Client: The target is a bacterial protein-tyrosine-phosphatase: MNLLFVCSKNRQRSPTAAHVVANDPEFADAGYEALSAGLNADSDTPLTPDLIRWADVVLVMEPGQRTRLSRRFRAHLRGKRVVCLSVPDRFEVLDPELIELLRRRLRQHLR

The starting minibinder is: MKASERAIEKLEESEADFHAVLRAAQNLYIEAKSEEGKEPLREIFKSEEPDREALLKILLDFGEKNNFSEENLERLRALVKKYQ

Predicted complex (target, then binder):
Amino acid sequence: MNLLFVCSKNRQRSPTAAHVVANDPEFADAGYEALSAGLNADSDTPLTPDLIRWADVVLVMEPGQRTRLSRRFRAHLRGKRVVCLSVPDRFEVLDPELIELLRRRLRQHLR
Amino acid sequence: MKASERAIEKLEESEADFHAVLRAAQNLYIEAKSEEGKEPLREIFKSEEPDREALLKILLDFGEKNNFSEENLERLRALVKKYQ
Repeated sequence: MNLLFVCSKNRQRSPTAAHVVANDPEFADAGYEALSAGLNADSDTPLTPDLIRWADVVLVMEPGQRTRLSRRFRAHLRGKRVVCLSVPDRFEVLDPELIELLRRRLRQHLR
Repeated sequence: MKASERAIEKLEESEADFHAVLRAAQNLYIEAKSEEGKEPLREIFKSEEPDREALLKILLDFGEKNNFSEENLERLRALVKKYQ
């Protein structure tokens, strides 16, 4: 199952989430694969229609990102599951507290 | 170096398709210690045309510069050769 994590710049929350999926046996051994992308034009890893097509589930960090995602990519998101993880923008990348929060939210939404 | 082994294993399993290369690059990027060590991988992130050989060469160069084991370097070299 292909998971695409999206936030604005793809510097902290979304890369950490993809890292959790790749390295935590609970997700990595369950057949999840993860990529991350940013909504902002200056993102190092800009979100593209190809990434949306690759994804089985698109996961955003905040409701505003879901709104921006839907406005820009409405046709590509037809029939796609979009989930908001509700993870605030107050962590550095790979912060242990962020990792723990992401684990809890992933368990809640991915089963 | 566990990140390098996971990245290479996944590349081999996926026949190094573009999304697998991108996944490997993202996993290596987040674990890199300095911004200068990350720059070559950013070229993979910005790629709009998948040239599998060219992207694998970027990963090989990253591995050579980041002290990957000789076994893992040979695996990357084999992938580059396979998709020439």

Consultant: All structures and binding outcomes here are computed, not measured.

Client: Would F45M be a gain or a loss for binding?

Consultant: A predicted gain. In the binder's third helix, Phe45 packs against target Asp44 and Thr45. Met45 keeps the Asp44 contact and forms a backbone hydrogen bond with Thr45, to which binder Gln26 now also bonds. Flexible methionine may fit this loop better than a rigid ring. This becomes the incumbent.

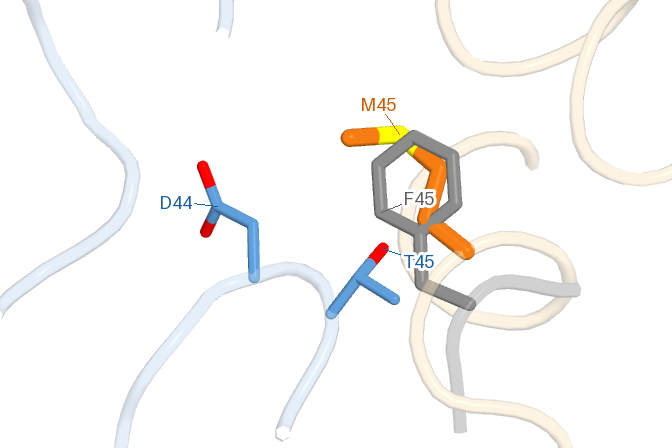
F45M beside target Asp44 and Thr45, with the old side chain gray, the new one orange and target residues blue. Only one of the repeated predictions is pictured each time, with dashes for its possible hydrogen bonds; a bond that most other predictions lack is treated as absent in the text.

Client: Does the binder attach better after Q26L?

Consultant: No, it is predicted to attach far less well. Gln26, in the second helix, hydrogen-bonds to target Thr45 and to Ser36, including its backbone. Leucine's side chain cannot make such bonds, which may explain why no reliable pose emerges.

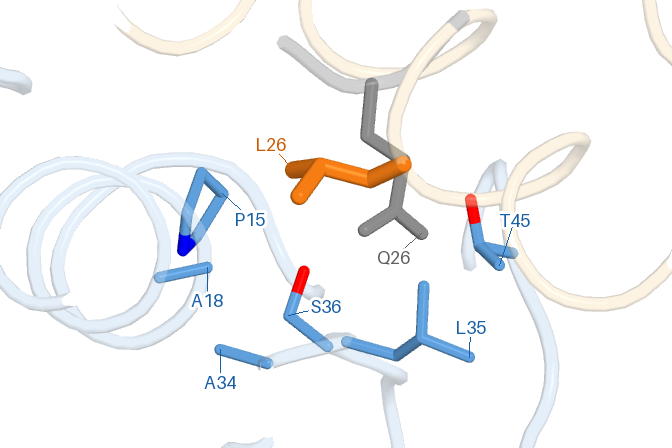
Q26L near target Leu35, Ser36 and Thr45.

Client: How is binding affected by R23M/G37E?

Consultant: Very negatively, in the prediction. Binder Arg23, in the second helix, lies against target Glu33 and Leu35 and forms a salt bridge with Glu33. The mutant docks differently, with Met23 against target Asp44. Binder position 37 has no lasting target contact either way, and this round cannot apportion the blame.

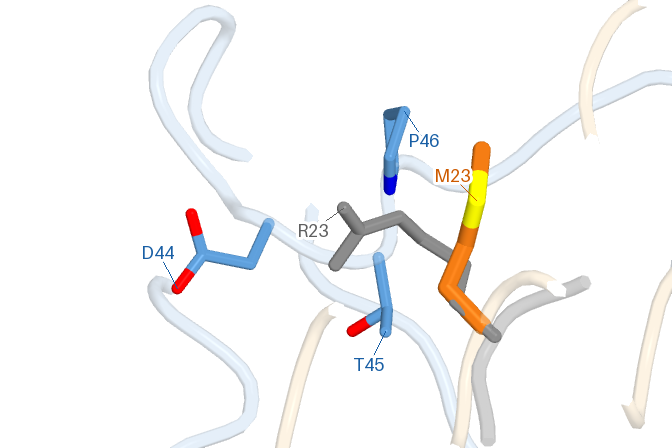
R23M near target Asp44, Thr45 and Pro46, with the old binder laid onto the new pose.

Client: What is R23A/M45E likely to do?

Consultant: Likely diminish binding sharply. Binder Ala23 retains target Leu35 but loses Glu33, while binder Glu45 loses the backbone bond to target Thr45 and brings a negative charge beside target Asp44. The pose shifts. Repulsion is a plausible cause, though neither mutation is isolated.

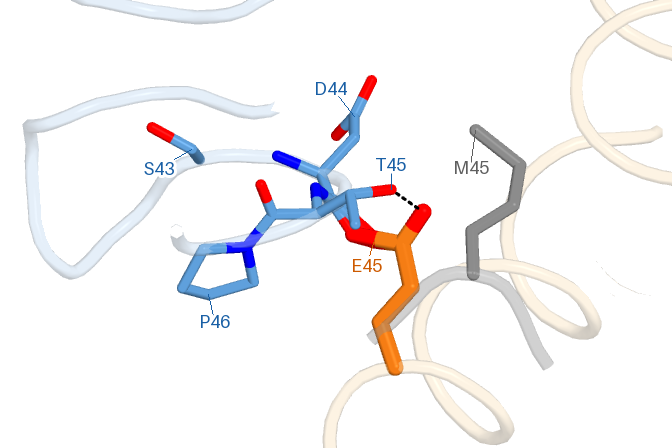
M45E near target Asp44 and Thr45.

Client: Would N27H/N67G disrupt binding?

Consultant: No, predicted binding looks undisturbed. Binder Asn27 only grazes target Ala22, and histidine grazes Ala22 and Asn23. Position 67, in a binder loop, has no regular target contact before or after. The incumbent stays.

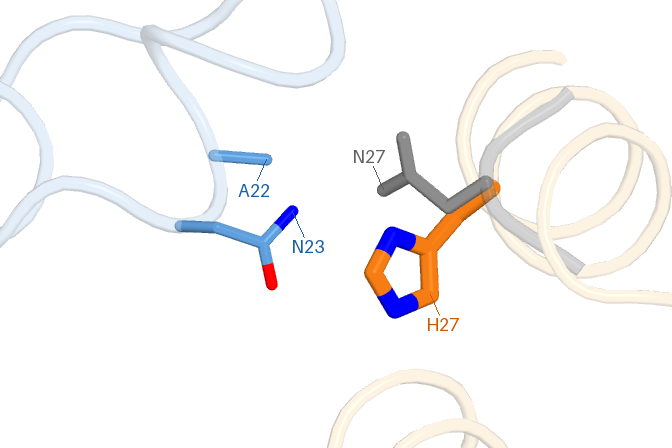
N27H near target Ala22 and Asn23.

Client: Is R6F/Q26N a gain or a loss?

Consultant: A large predicted loss. Arg6, in the binder's first helix, hydrogen-bonds to target Asn23 and the Ala22 backbone, which a phenyl ring cannot do. Asparagine keeps binder Gln26's amide but may be too short to reach target Ser36 and Thr45. No dependable pose remains, and either mutation could be responsible.

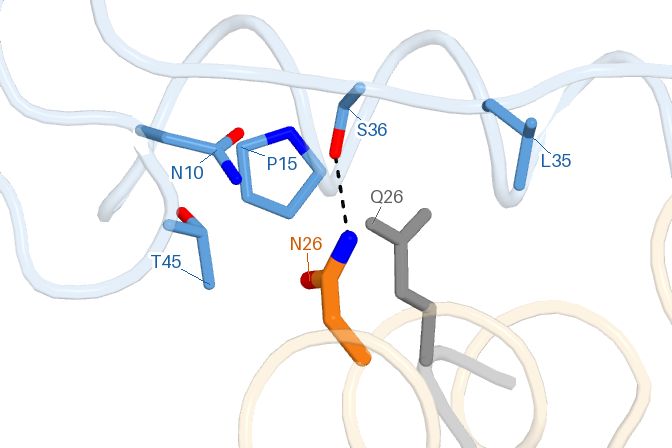
Q26N near target Leu35, Ser36 and Thr45.

Client: Does L22A improve attachment?

Consultant: No, modelled attachment is much weaker. Leu22, in the binder's second helix, packs against target Leu35, which alanine hardly reaches. Binder Met45 also loses its target Asp44 contact and Thr45 backbone bond. New packing, including binder Lys46 on target Pro46, apparently cannot replace the lost hydrophobic bulk.

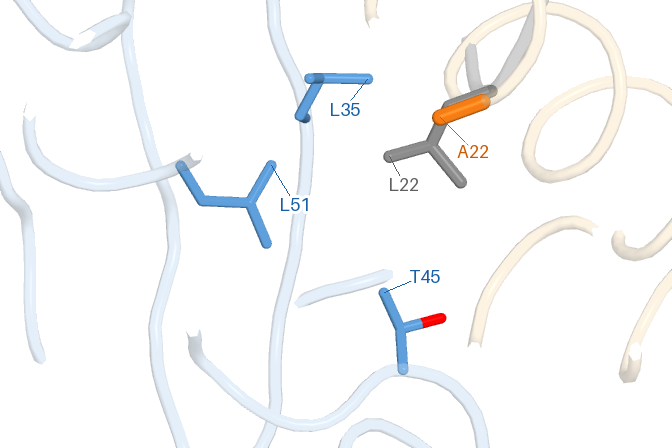
L22A near target Leu35, Thr45 and Leu51.

Client: How does I30F affect binding?

Consultant: It doesn't, really, in the model. Ile30, in the binder's second helix, rests on target Pro15, His19, Val93 and Leu94, and phenylalanine covers the same largely hydrophobic patch. Binder Glu31 loses its hydrogen bond to target His19 at no evident cost. The incumbent keeps Ile30.

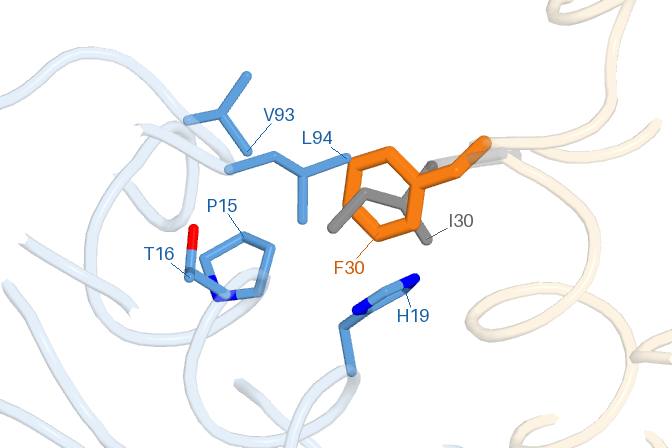
I30F against target Pro15, His19, Val93 and Leu94.

Client: What is the likely effect of R23Q/I30V?

Consultant: Likely nothing, so neither is kept. Binder Gln23 replaces the salt bridge with hydrogen bonds to target Glu33 and the Ala34 backbone. The smaller binder Val30 loses target Val93 but retains Pro15, His19 and Leu94. A positive charge at binder position 23 appears optional.

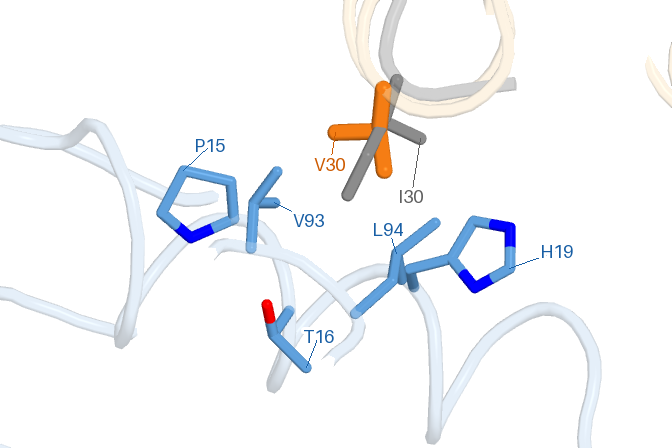
I30V near target Pro15, His19, Val93 and Leu94.

Client: Would H19I/I30F disrupt binding?

Consultant: Yes, predicted binding is weaker. The binder's own His19, in its second helix, packs against target Leu35 and Trp54 and hydrogen-bonds to Asp50. Isoleucine keeps only Trp54, and binder Met45 loses its backbone bond to the target. Binder Phe30 covers its usual patch and was neutral alone, so losing the histidine is the likelier cause.

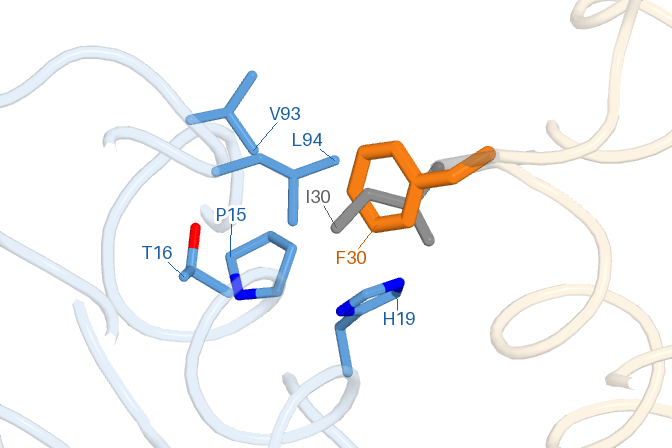
I30F with target Pro15, His19, Val93 and Leu94.

Client: Would H19T/K46Y be a gain or a loss?

Consultant: A heavy predicted loss, with no credible pose. Threonine is probably too short to bridge target Asp50 and Trp54 as binder His19 does. Tyrosine adds bulk in the third helix, where binder Lys46 only brushes target Asp44 and Pro46. The two effects cannot be separated.

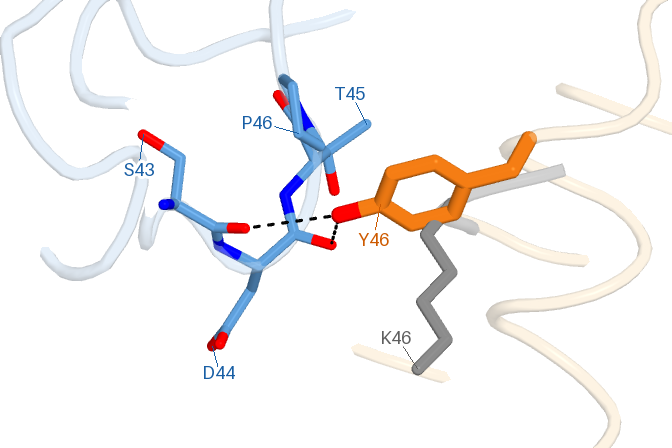
K46Y near target Asp44 and Pro46.

Client: Does the binder attach better with I30M/E48D?

Consultant: No, about as before, by prediction. Binder Met30 keeps isoleucine's contacts with target Pro15, His19, Val93 and Leu94. In a binder loop, shortening Glu48 to aspartate nearly removes its packing on target Thr48, apparently a minor contact. Neither is carried forward.

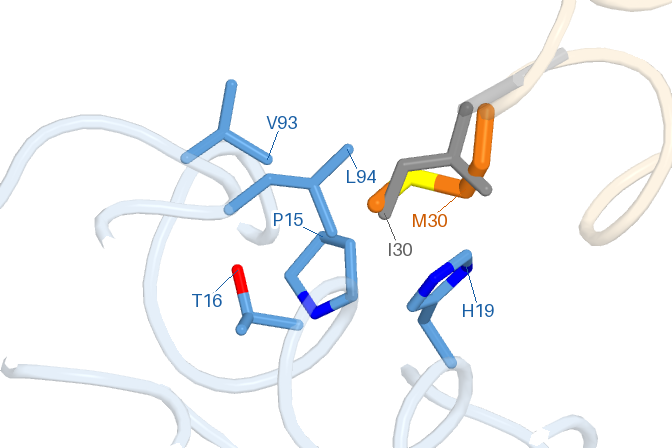
I30M against target Pro15, His19, Val93 and Leu94.

Client: How is binding affected by V80I?

Consultant: Computed binding hardly changes. Position 80, in the binder's fifth helix, makes no persistent target contact as valine or isoleucine. The incumbent stands.

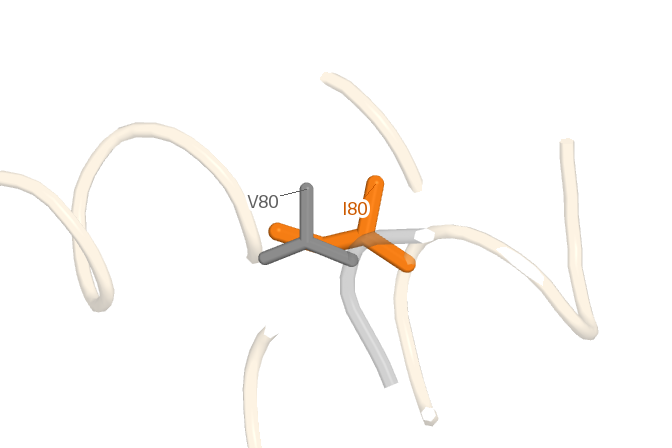
V80I, with no target residue close enough to draw.

Client: What is R23M alone likely to do?

Consultant: Likely nothing. Binder Met23 gives up the salt bridge but still packs against target Glu33 and Leu35, and binder Lys10 gains packing on Glu33. A long side chain seems sufficient without the charge, so this mutation alone does not explain the third round. The incumbent keeps Arg23.

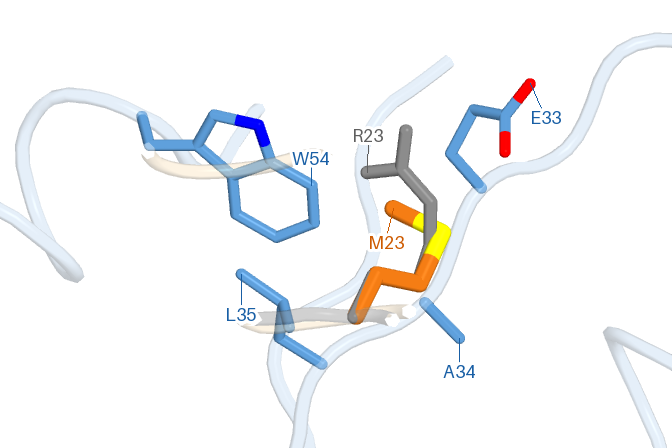
R23M near target Glu33, Ala34, Leu35 and Trp54.

Client: Would E31D disrupt binding?

Consultant: No, modelled binding looks undisturbed. Glu31, in the binder's second helix, packs against and hydrogen-bonds to target His19, whereas the shorter aspartate scarcely reaches it. That bond again seems dispensable, and the incumbent is unchanged.

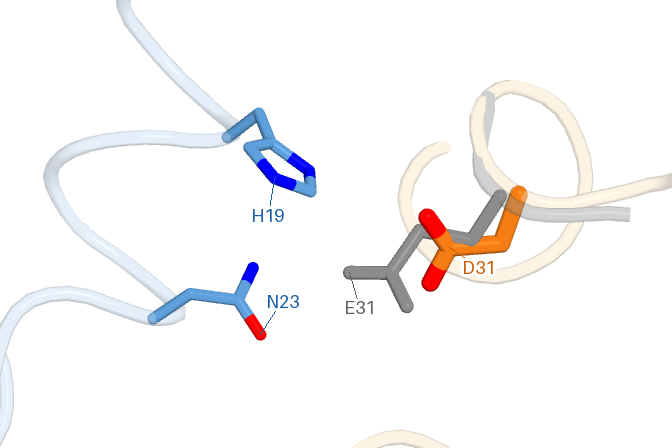
E31D near target His19 and Asn23.

Client: Is G37E/V80I a gain or a loss?

Consultant: A predicted gain, and the new incumbent. Neither position contacts the target consistently, before or after. Elsewhere, binder Ala3 gains packing on target Ala22 and a backbone hydrogen bond with Asn23, while binder Glu31 loses its bond to target His19 and binder Arg42 its salt bridge to target Asp44.

These contacts do not readily explain the gain. Replacing glycine might steady the third helix, but G37E fared badly alongside R23M. With V80I neutral alone, the benefit may come from G37E or from the pairing.

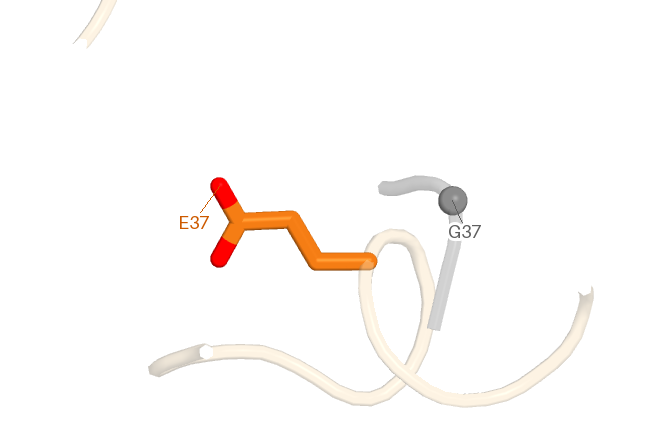
G37E, with no target residue close enough to draw.

Client: Does attachment improve with Q26Y?

Consultant: No, it is predicted to be far poorer, and no trustworthy pose is found. Tyrosine can hydrogen-bond, but its bulky ring probably cannot reproduce binder Gln26's fit to target Ser36 and Thr45. Gln26 stays.

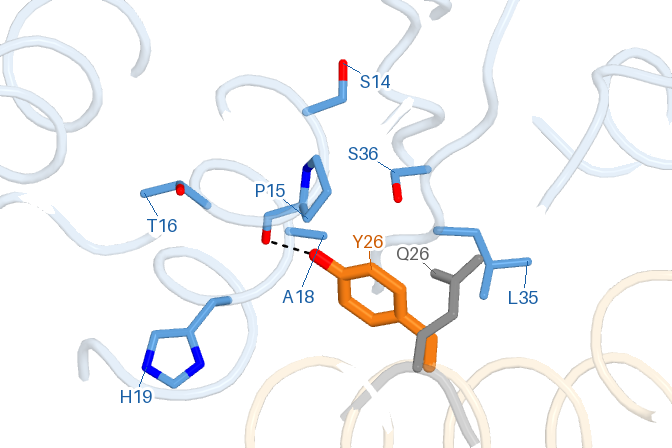
Q26Y near target Pro15, His19, Leu35 and Ser36.

Client: Which design is best overall?

Consultant: The one carrying G37E/F45M/V80I. Its predicted binding is far better than the starting design's, and its interface is modelled with confidence.

Its sequence is: MKASERAIEKLEESEADFHAVLRAAQNLYIEAKSEEEKEPLREIMKSEEPDREALLKILLDFGEKNNFSEENLERLRALIKKYQ

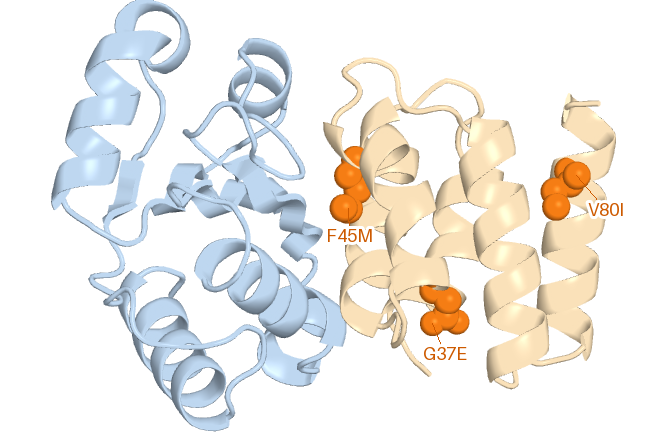
The final complex, with the target pale blue, the binder pale orange and side chains that differ from the start as orange spheres.

Client: What does this target want from a binder?

Consultant: The predictions favor an interface built on the binder's second helix: glutamine at 26 to hydrogen-bond with target Ser36 and Thr45, leucine at 22 to cover target Leu35, and histidine at 19 to join packing on target Trp54 with a bond to Asp50. In the third helix, they prefer methionine to phenylalanine at 45, beside target Asp44 and Thr45.

There is more freedom at binder position 30, where varied hydrophobic side chains suit the target's Pro15 and Leu94 patch, and at 23, where arginine, glutamine or methionine can meet target Glu33. Away from the interface, Glu37 and Ile80 are favored together.

The predictions argue against replacing binder Gln26 or trimming Leu22. Less certainly, since these mutations came in pairs, they discourage replacing binder His19 or placing an acidic side chain at 45, next to target Asp44.